# Substitutions in a nanobody against ribonuclease P protein component 1

The target is ribonuclease P protein component 1 from Euryarchaeota: MSARKILAVLRSGIIGKEVEVLASPDPSLIGVRGEVIDETRKTLKILRGSKAVVLAKENVVLLIDGLRVDGKLLLGRPEERLKKRYRI

The starting nanobody, numbered sequentially along its chain: QVQLVETGGGSVQAGDSLTLSCAASERISSFNLIGWYRQVPGKEREPVAALLVETGATNYADSVEGRFTISRDNAKNTMYLRMSSLKPEDTAVYYCAALVETSDGEYYRYWGQGTQVTVSS

Here is the predicted structure of the unmutated complex.
Amino acid sequence: MSARKILAVLRSGIIGKEVEVLASPDPSLIGVRGEVIDETRKTLKILRGSKAVVLAKENVVLLIDGLRVDGKLLLGRPEERLKKRYRI
Amino acid sequence: QVQLVETGGGSVQAGDSLTLSCAASERISSFNLIGWYRQVPGKEREPVAALLVETGATNYADSVEGRFTISRDNAKNTMYLRMSSLKPEDTAVYYCAALVETSDGEYYRYWGQGTQVTVSS
């Protein structure tokens, strides 16, 4: 069970981590990999080569640290996620 | 054309503290992301610490969490890595890095020359 590992990802900083898009309503984003270079409450910006790709957190499933993470769990800023109660 | 210059590396004993400095040729407030990486010969360069300039949000490698602190001083155009409770496993060449967004919306990463940190048991 990876619930504890997923909680660690949700509550740690993800700036600078490599992520991969596992699922998206935009099929051109599936398989895109990049380093997280910015984060807002609702979006992630990842760097692919020299170009940024903006992801809506609510619409994606991501691979982070080898874990499948539903992007809805990443909504909000990191400090807000430290205080959230998750049912996973 | 960002130049980054690391200083502060050296040889220390396990348990010691050491602070690395990285002077930038441009204003750090204009950068997107700053960070420290390290490389052991024969291995890939690995991230150690990152800081998002706009918000101050940070992230650390698991192996250094709680022992290392990334910081910056915008007035001095210098970023820092404060390393405490050093272990022999921290021995590496340390590089500072900056990610910069150009006026064309592209992103480029600039690196320092590296500074050796050696931790003896």
């Amino acid at each position: 069970m990876s619930a504890r590992k997923i909680l660690a990802v949700l509550r740690s900083g993800i700036i600078g981590k490599e992520v991969e898009v596992l699922a998206s309503p935009d099929p051109s984003l599936i398989g895109v990999r990049g380093e997280v270079i910015d984060e807002t409450r609702k979006t992630l910006k990842i760097l692919r080569g020299s170009k940024a790709v903006v992801l809506a957190k609510e619409n994606v499933v991501l691979l982070i640290d080898g874990l499948r993470v539903d992007g809805k769990l990443l909504l909000g800023r990191p400090e807000e996620r430290l205080k959230k109660r998750y049912r996973i | 054309q960002v130049q980054l210059v690391e200083t502060g590396g050296g040889s220390v004993q396990a348990g010691d503290s050491l602070t690395l400095s990285c002077a930038a040729s441009e204003r750090i407030s204009s950068f997107n992301l700053i960070g420290w990486y390290r490389q052991v010969p024969g291995k890939e360069r690995e991230p150690v610490a990152a800081l998002l300039v706009e918000t101050g949000a940070t992230n650390y490698a698991d192996s250094v969490e709680g022992r290392f602190t990334i910081s910056r001083d915008n007035a001095k155009n210098t970023m820092y890595l404060r390393m405490s409770s050093l272990k022999p496993e921290d021995t590496a060449v340390y590089y500072c890095a900056a990610l910069v967004e150009t006026s064309d919306g592209e992103y480029y990463r600039y690196w320092g020359q590296g500074t050796q940190v050696t931790v003896s048991s």

All structures here are models, and their effects on binding are computed, not measured.

1. What do N32D and L99V do to predicted binding strength? It falls sharply. In the starting design, Leu99 of CDR3 rests against the target's Ile37 and Leu47, while Asn32 of CDR1 only grazes Ile37. The mutant has no reliable docked position. Valine may be too short for this hydrophobic patch, and aspartate brings a charge near it. The starting design remains the running best.

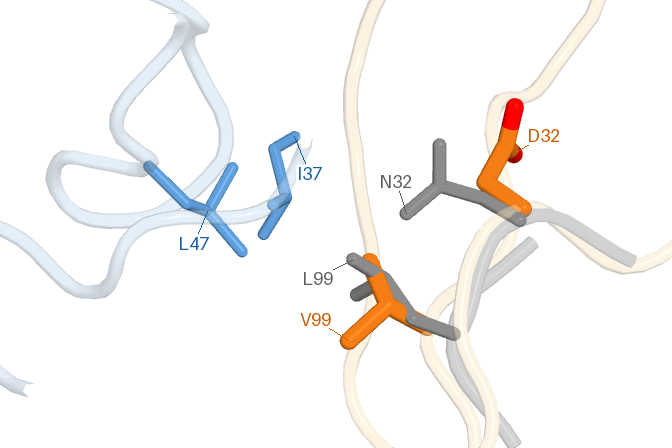
L99V and N32D near the target's Ile37 and Leu47, with old side chains in gray, new ones in orange and target residues in blue. These views use one predicted model apiece and draw its polar contacts as dashes; the text goes by what most predictions agree on, which may be fewer bonds.

2. Is the mutant with T55Q, N59L, Y107F and R109F a predicted upgrade or downgrade? A large downgrade, with no convincing pose. In CDR2, Thr55 hardly reaches the target, but Asn59 hydrogen-bonds to the backbone of target Ile15. In CDR3, Tyr107 covers the target's Ile37, Leu47 and Ala52, and Arg109 forms a salt bridge with its Glu35. Leucine and phenylalanine cannot supply those polar side-chain links, a plausible cost.

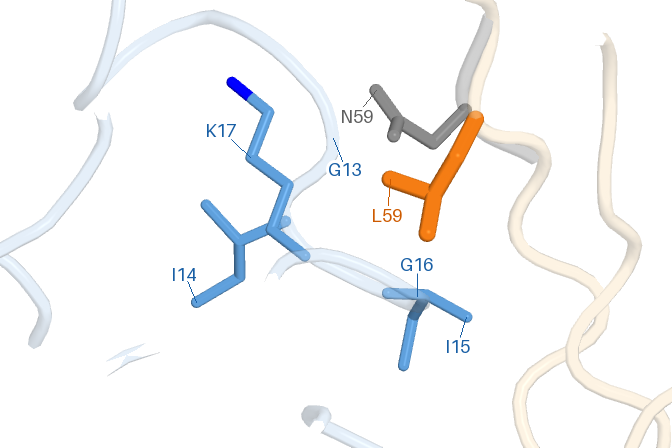
N59L, overlaid on the earlier pose, beside target residues Gly13 through Lys17.

3. Do L33P and L52T impair modelled binding? Yes, severely. Leu33 in CDR1 and Leu52 in CDR2 both lean on Ile15 in a target loop, and without them the model cannot place the nanobody with confidence. Both replacements offer less hydrophobic reach, and proline also constrains the backbone.

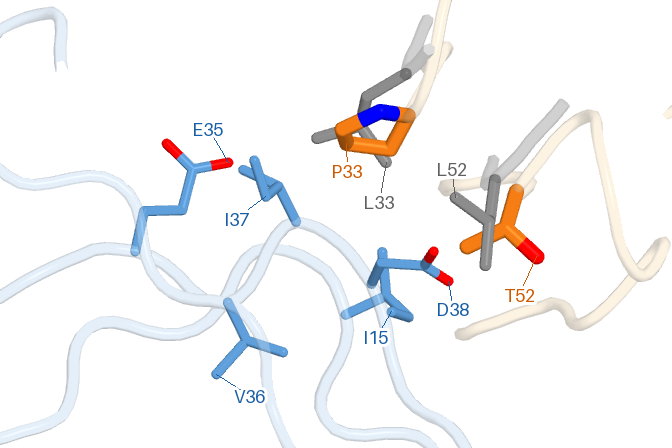
L33P and L52T near the target's Ile15, Ile37 and Asp38.

4. How does predicted binding strength respond to N32Y and R109K? It increases. Tyr32 lays its ring against target Ile37, which asparagine only brushed, and Lys109 keeps the salt bridge to Glu35. The pose shifts too: framework Tyr37 now hydrogen-bonds to the target's Glu35, and framework Pro47 meets its Gly16 and Lys17. The binder's Leu99 loses target Leu47, but its Glu54 escapes the like charge of target Asp38. The gain may be spread across these changes, and both substitutions enter the running best.

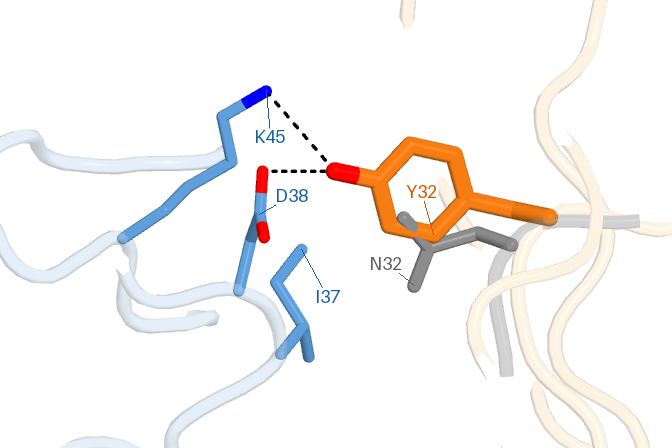
N32Y beside the target's Ile37, Asp38 and Lys45.

5. Are L52Q and K109N expected to be an upgrade or a downgrade? A steep downgrade, leaving no dependable pose. Leu52 in the running best touches the target's Ile15 and Asp38, and Lys109 pairs with Glu35. Glutamine makes the first site polar and asparagine removes the charge from the second, so either could be responsible.

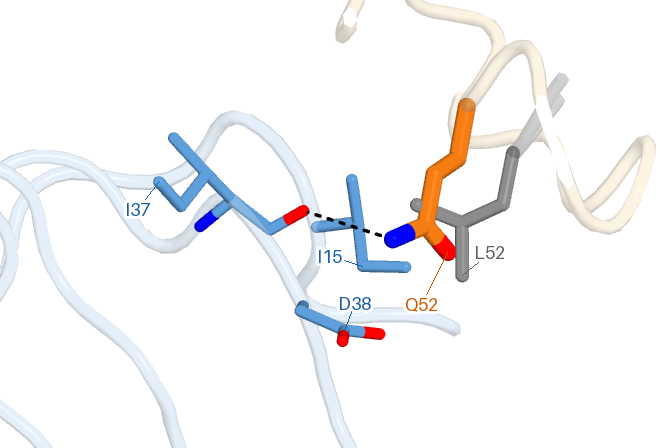
L52Q near the target's Ile15, Ile37 and Asp38.

6. Is predicted binding impaired by Y32D and L52S? Yes, heavily, and the docking becomes uncertain. The ring on target Ile37 and the leucine on Ile15 both give way to small polar groups. Aspartate may also be repelled by the target's nearby Asp38.

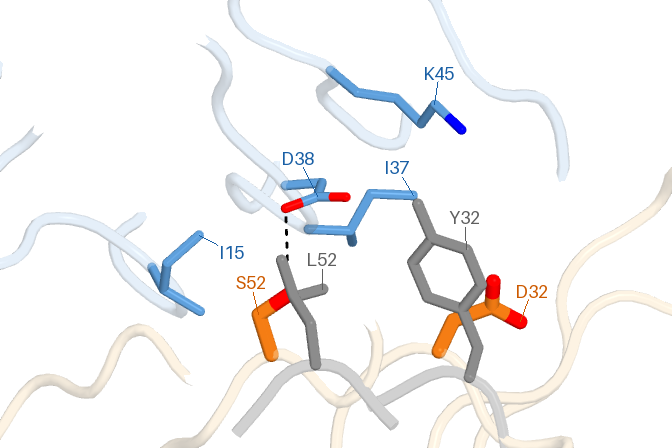
L52S and Y32D near the target's Ile15, Ile37, Asp38 and Lys45.

7. What is the impact of L52W, L99F, D104W and E106L on computed binding strength? It drops a long way, although the mutant still docks. Trp52 keeps the leucine's contacts and adds a hydrogen bond to the backbone of target Ile37, while Phe99 spreads onto Glu35 and Leu47. Farther along CDR3, Trp104 finds no lasting partner, and Leu106 gives up glutamate's salt bridge to target Lys51. The binder's Leu33 also trades Ile15 for Ile37, and its Asn59 loses a hydrogen bond to the backbone of target Ile14. These losses may outweigh the added packing, but they do not clearly explain so large a drop.

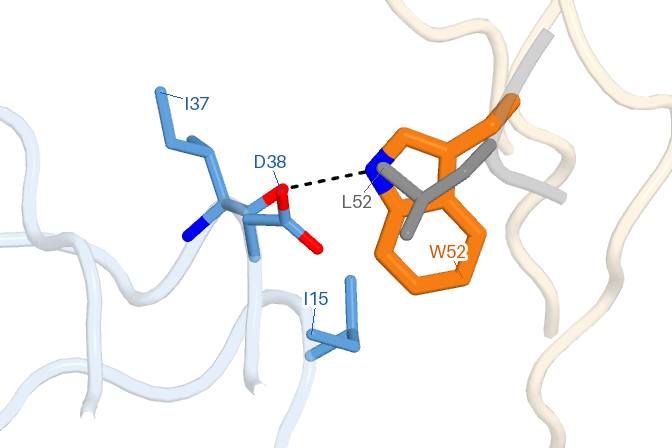
L52W beside the target's Ile15, Ile37 and Asp38.

8. Does the model rate Y32F, L52M, D104N and Y107K as an upgrade or a downgrade? A major downgrade, without a trustworthy pose. The first three are fairly conservative, and Asp104 only skims target Lys51. Y107K replaces the ring lying on the target's Ile37 and Leu47 with a charged chain. That makes it a natural suspect, though it is not tested alone.

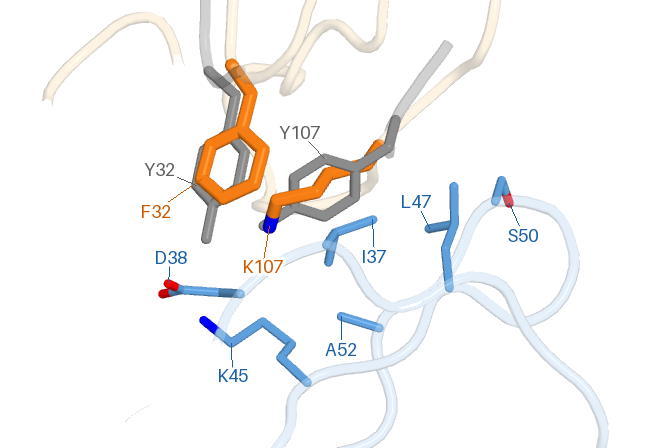
Y107K and Y32F near the target's Ile37, Asp38, Leu47 and Ser50.

9. Would L33Q and Y107R be expected to impair binding? Yes, greatly, and no stable placement emerges. Glutamine replaces a leucine that touches target Ile15, and arginine puts a positive charge where tyrosine covers hydrophobic strand residues. The target's neighbouring Lys45 could make that charge less welcome still.

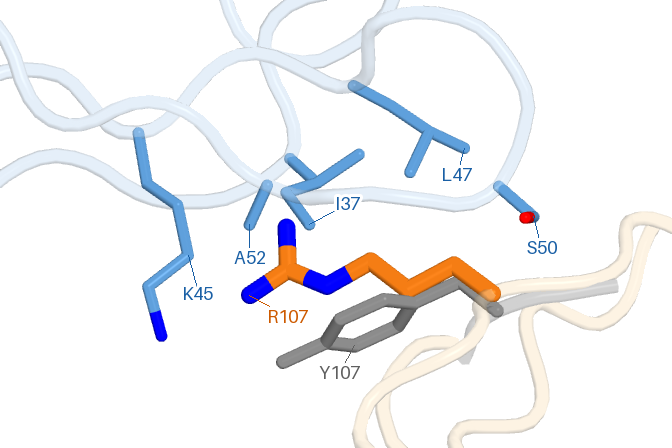
Y107R, overlaid on the earlier pose, near the target's Ile37, Lys45 and Leu47.

10. Where do Y32I, D104I, Y107F and K109Y take predicted binding strength? Far down, with the pose unresolved. Position 32 loses its ring on target Ile37, peripheral position 104 turns hydrophobic, and position 107 loses its hydroxyl. Tyrosine at 109 cannot form the salt bridge to target Glu35, perhaps the clearest chemical loss of the four.

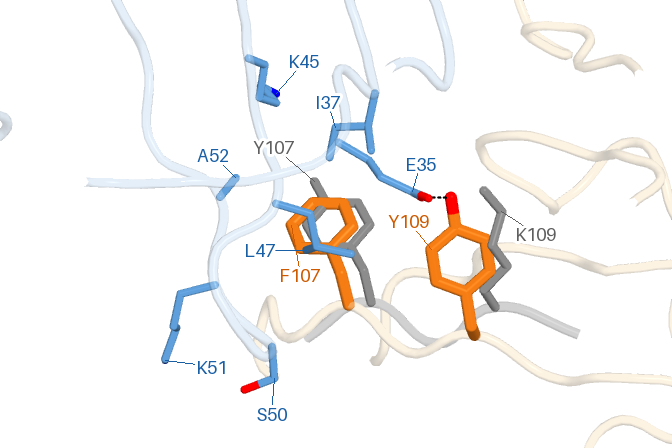
Y107F and K109Y near the target's Glu35, Ile37 and Leu47.

11. For modelled binding, do L99I, D104E, G105N and E106N make an upgrade or a downgrade? A large downgrade, and the fit is indeterminate. Isoleucine changes the branching of the side chain on target Ile37. Asp104 and Gly105 have only glancing contact, whereas Glu106 loses its charge opposite target Lys51. Replacing glycine might also restrict the shape of CDR3.

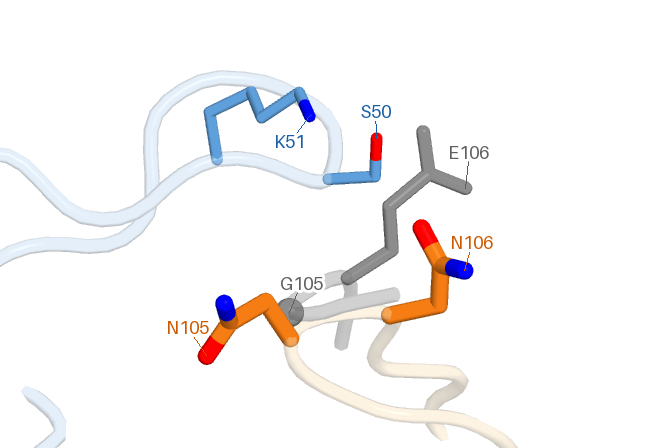
G105N and E106N, overlaid on the earlier pose, beside the target's Ser50 and Lys51.

12. Do A57R and E106T impair predicted binding? Not at all; they enhance it. Ala57 in CDR2 has no steady partner, but arginine reaches Glu79 on a target helix and forms a salt bridge, while lying against the like-charged Arg77. Thr106 exchanges the salt bridge to target Lys51 for a hydrogen bond, so a negative charge there appears dispensable. The backbone of the binder's Asp104 also bonds to Lys51, and Leu33 gains contact with target Ile37. This mutant becomes the running best.

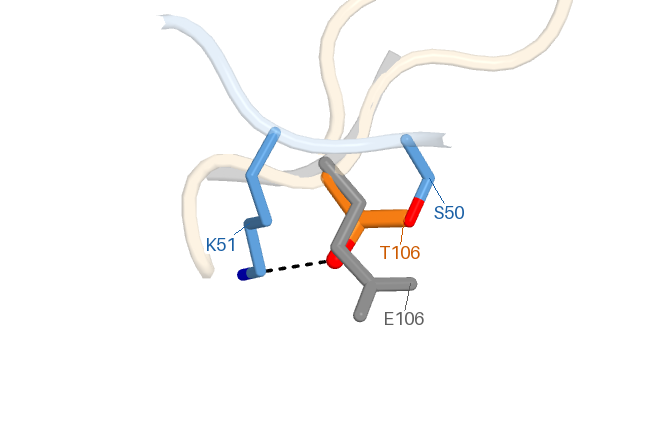
E106T beside the target's Ser50 and Lys51.

13. What effect do L33Q and T106E have on expected binding strength? Essentially none. Gln33 trades packing on the target's Ile15 and Ile37 for a hydrogen bond to the Ile37 backbone. Glu106 restores the salt bridge to Lys51, but the backbone bond from Asp104 disappears, and Tyr108 replaces Tyr107 in packing against target Ser50. Gains and losses may cancel, and neither substitution is kept. Since Gln33 is tolerated here, Y107R looks the likelier problem in mutant 9.

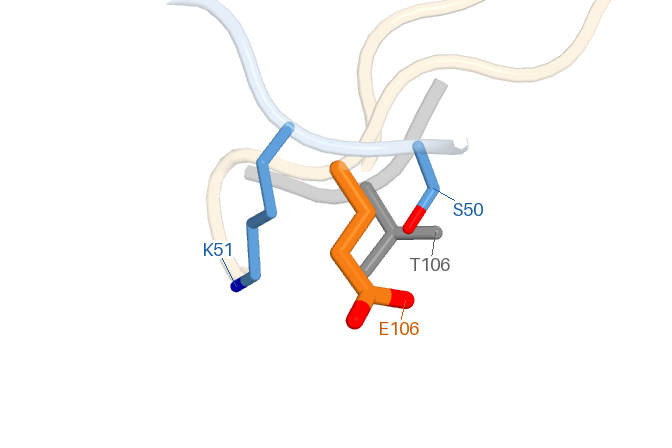
T106E beside the target's Ser50 and Lys51.

14. Is the combination of A50W, L52H, N59I and G105Y a computed upgrade or downgrade? A severe downgrade, with no credible pose. Ala50, Leu52 and Asn59 of CDR2 all touch target Ile15, and Asn59 hydrogen-bonds to the backbone of Ile14 and Ile15. Tryptophan probably crowds this spot, histidine makes it more polar, and isoleucine cannot make asparagine's bonds. Tyr105 adds bulk near the target's Ser50 and Lys51.

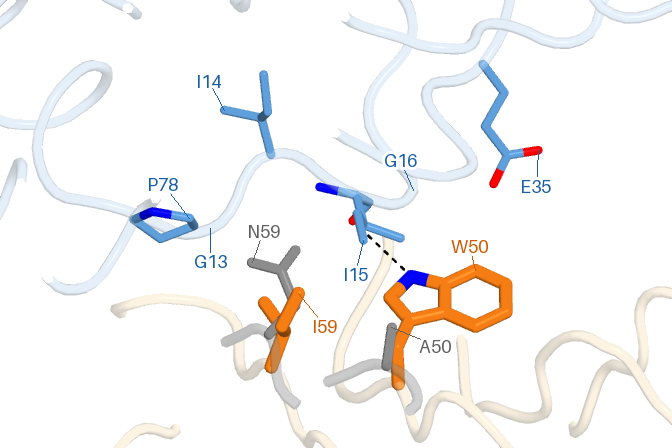
N59I and A50W near target residues Gly13 through Gly16 and Glu35.

15. Is modelled binding impaired by L33Q, S103P, D104S and G105A? No, it is enhanced. Gln33 again swaps hydrophobic packing for a hydrogen bond to the backbone of target Ile37. In CDR3, Pro103 stays clear of the target, Ser104 keeps the backbone bond to Lys51, and Ala105 makes only light contact, while Tyr107 loses its packing on Ser50. Proline and alanine might steady the loop, but the contacts do not reveal which change helps. All four join the running best.

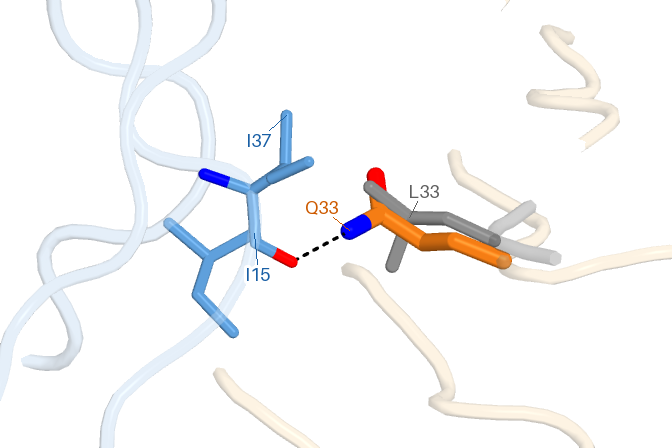
L33Q beside the target's Ile15 and Ile37.

16. How do Q33F and K109R affect predicted binding strength? It decreases. Phe33 rests on target Ile37 but cannot hydrogen-bond to its backbone, and the binder's Leu52 regains contact with Ile15. Arg109 pairs with target Glu35 just as lysine does. The lost hydrogen bond is a reasonable explanation, although the return to arginine could contribute.

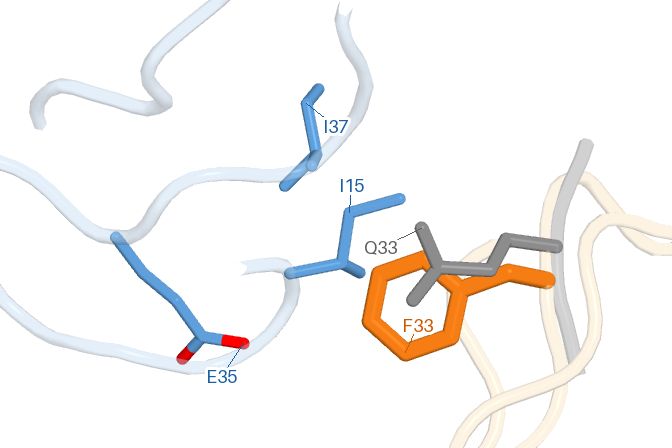
Q33F near the target's Ile15, Glu35 and Ile37.

17. Do Y32H and L99W come out as a predicted upgrade or downgrade? A large downgrade, with the docking in doubt. In the running best, Tyr32 hydrogen-bonds to the target's Asp38 and Lys45, which the shorter histidine may not reach. Tryptophan may be too bulky for the place Leu99 occupies against Ile37.

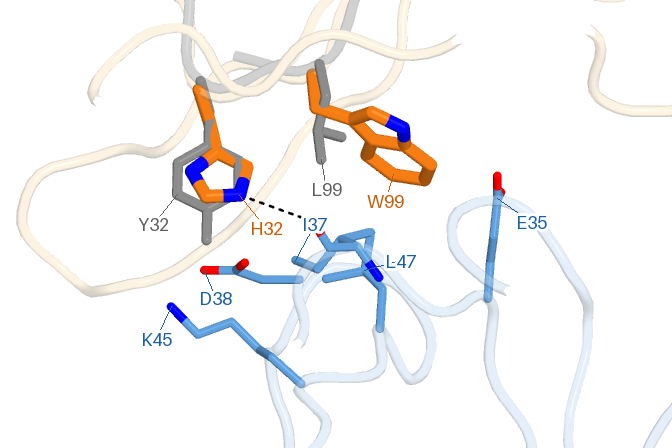
L99W and Y32H near the target's Ile37, Asp38, Lys45 and Leu47.

18. Are R57Y and Y107N expected to impair binding? Yes, badly, and the model settles on no clear pose. Tyrosine at 57 forfeits the salt bridge to target Glu79. Asparagine at 107 could in principle keep the backbone hydrogen bond with target Ser50, but seems too small and polar to cover Ile37, Leu47 and Ala52.

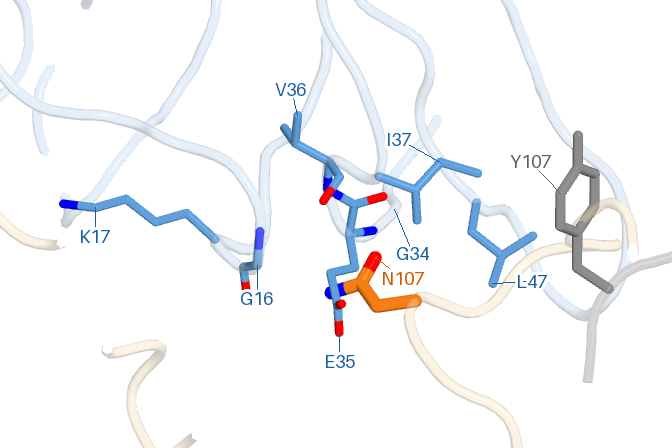
Y107N, overlaid on the earlier pose, near the target's Glu35, Ile37 and Leu47.

The best design overall is mutant 15, which carries N32Y, L33Q, A57R, S103P, D104S, G105A, E106T and R109K. It has a confidently modelled interface and is predicted to bind far better than the starting design.

Its sequence: QVQLVETGGGSVQAGDSLTLSCAASERISSFYQIGWYRQVPGKEREPVAALLVETGRTNYADSVEGRFTISRDNAKNTMYLRMSSLKPEDTAVYYCAALVETPSATYYKYWGQGTQVTVSS

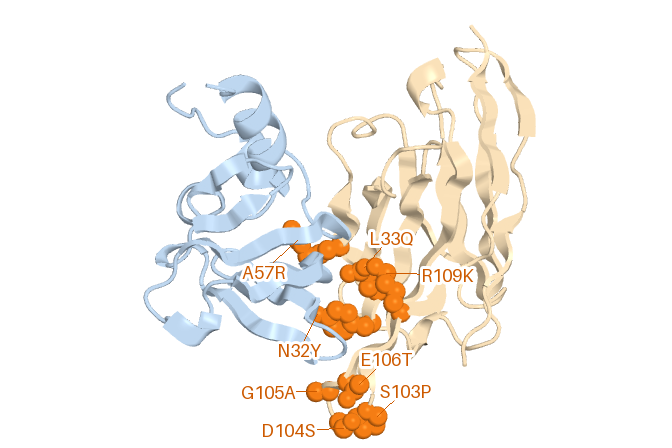
The final complex, with the target in pale blue, the binder in pale orange and side chains that differ from the start as orange spheres.

So what does this target want from a binder? The predictions favor hydrophobic cover for its Ile37, Leu47 and Ala52, supplied by the binder's Leu99 and Tyr107. Around target Ile15 and Asp38, they favor a small Ala50, a leucine at 52, and an asparagine at 59 that can bond to the target's backbone.

Around that core, they favor well-matched polar partners: Tyr32 for target Asp38 and Lys45, Gln33 for the Ile37 backbone, Arg57 for Glu79, and a positive charge at 109, with framework Tyr37, for Glu35. Neutral Ser104 and Thr106 suffice to hydrogen-bond to target Lys51.

The predictions disfavor charged or small polar residues at 107, loss of the charge at 109, and extra bulk added simply for more contact. Every mutant that replaces Leu52, Asn59, Leu99 or Tyr107 fares far worse. Because substitutions always come in groups, these preferences remain inferences about combinations, and no single residue's contribution is established.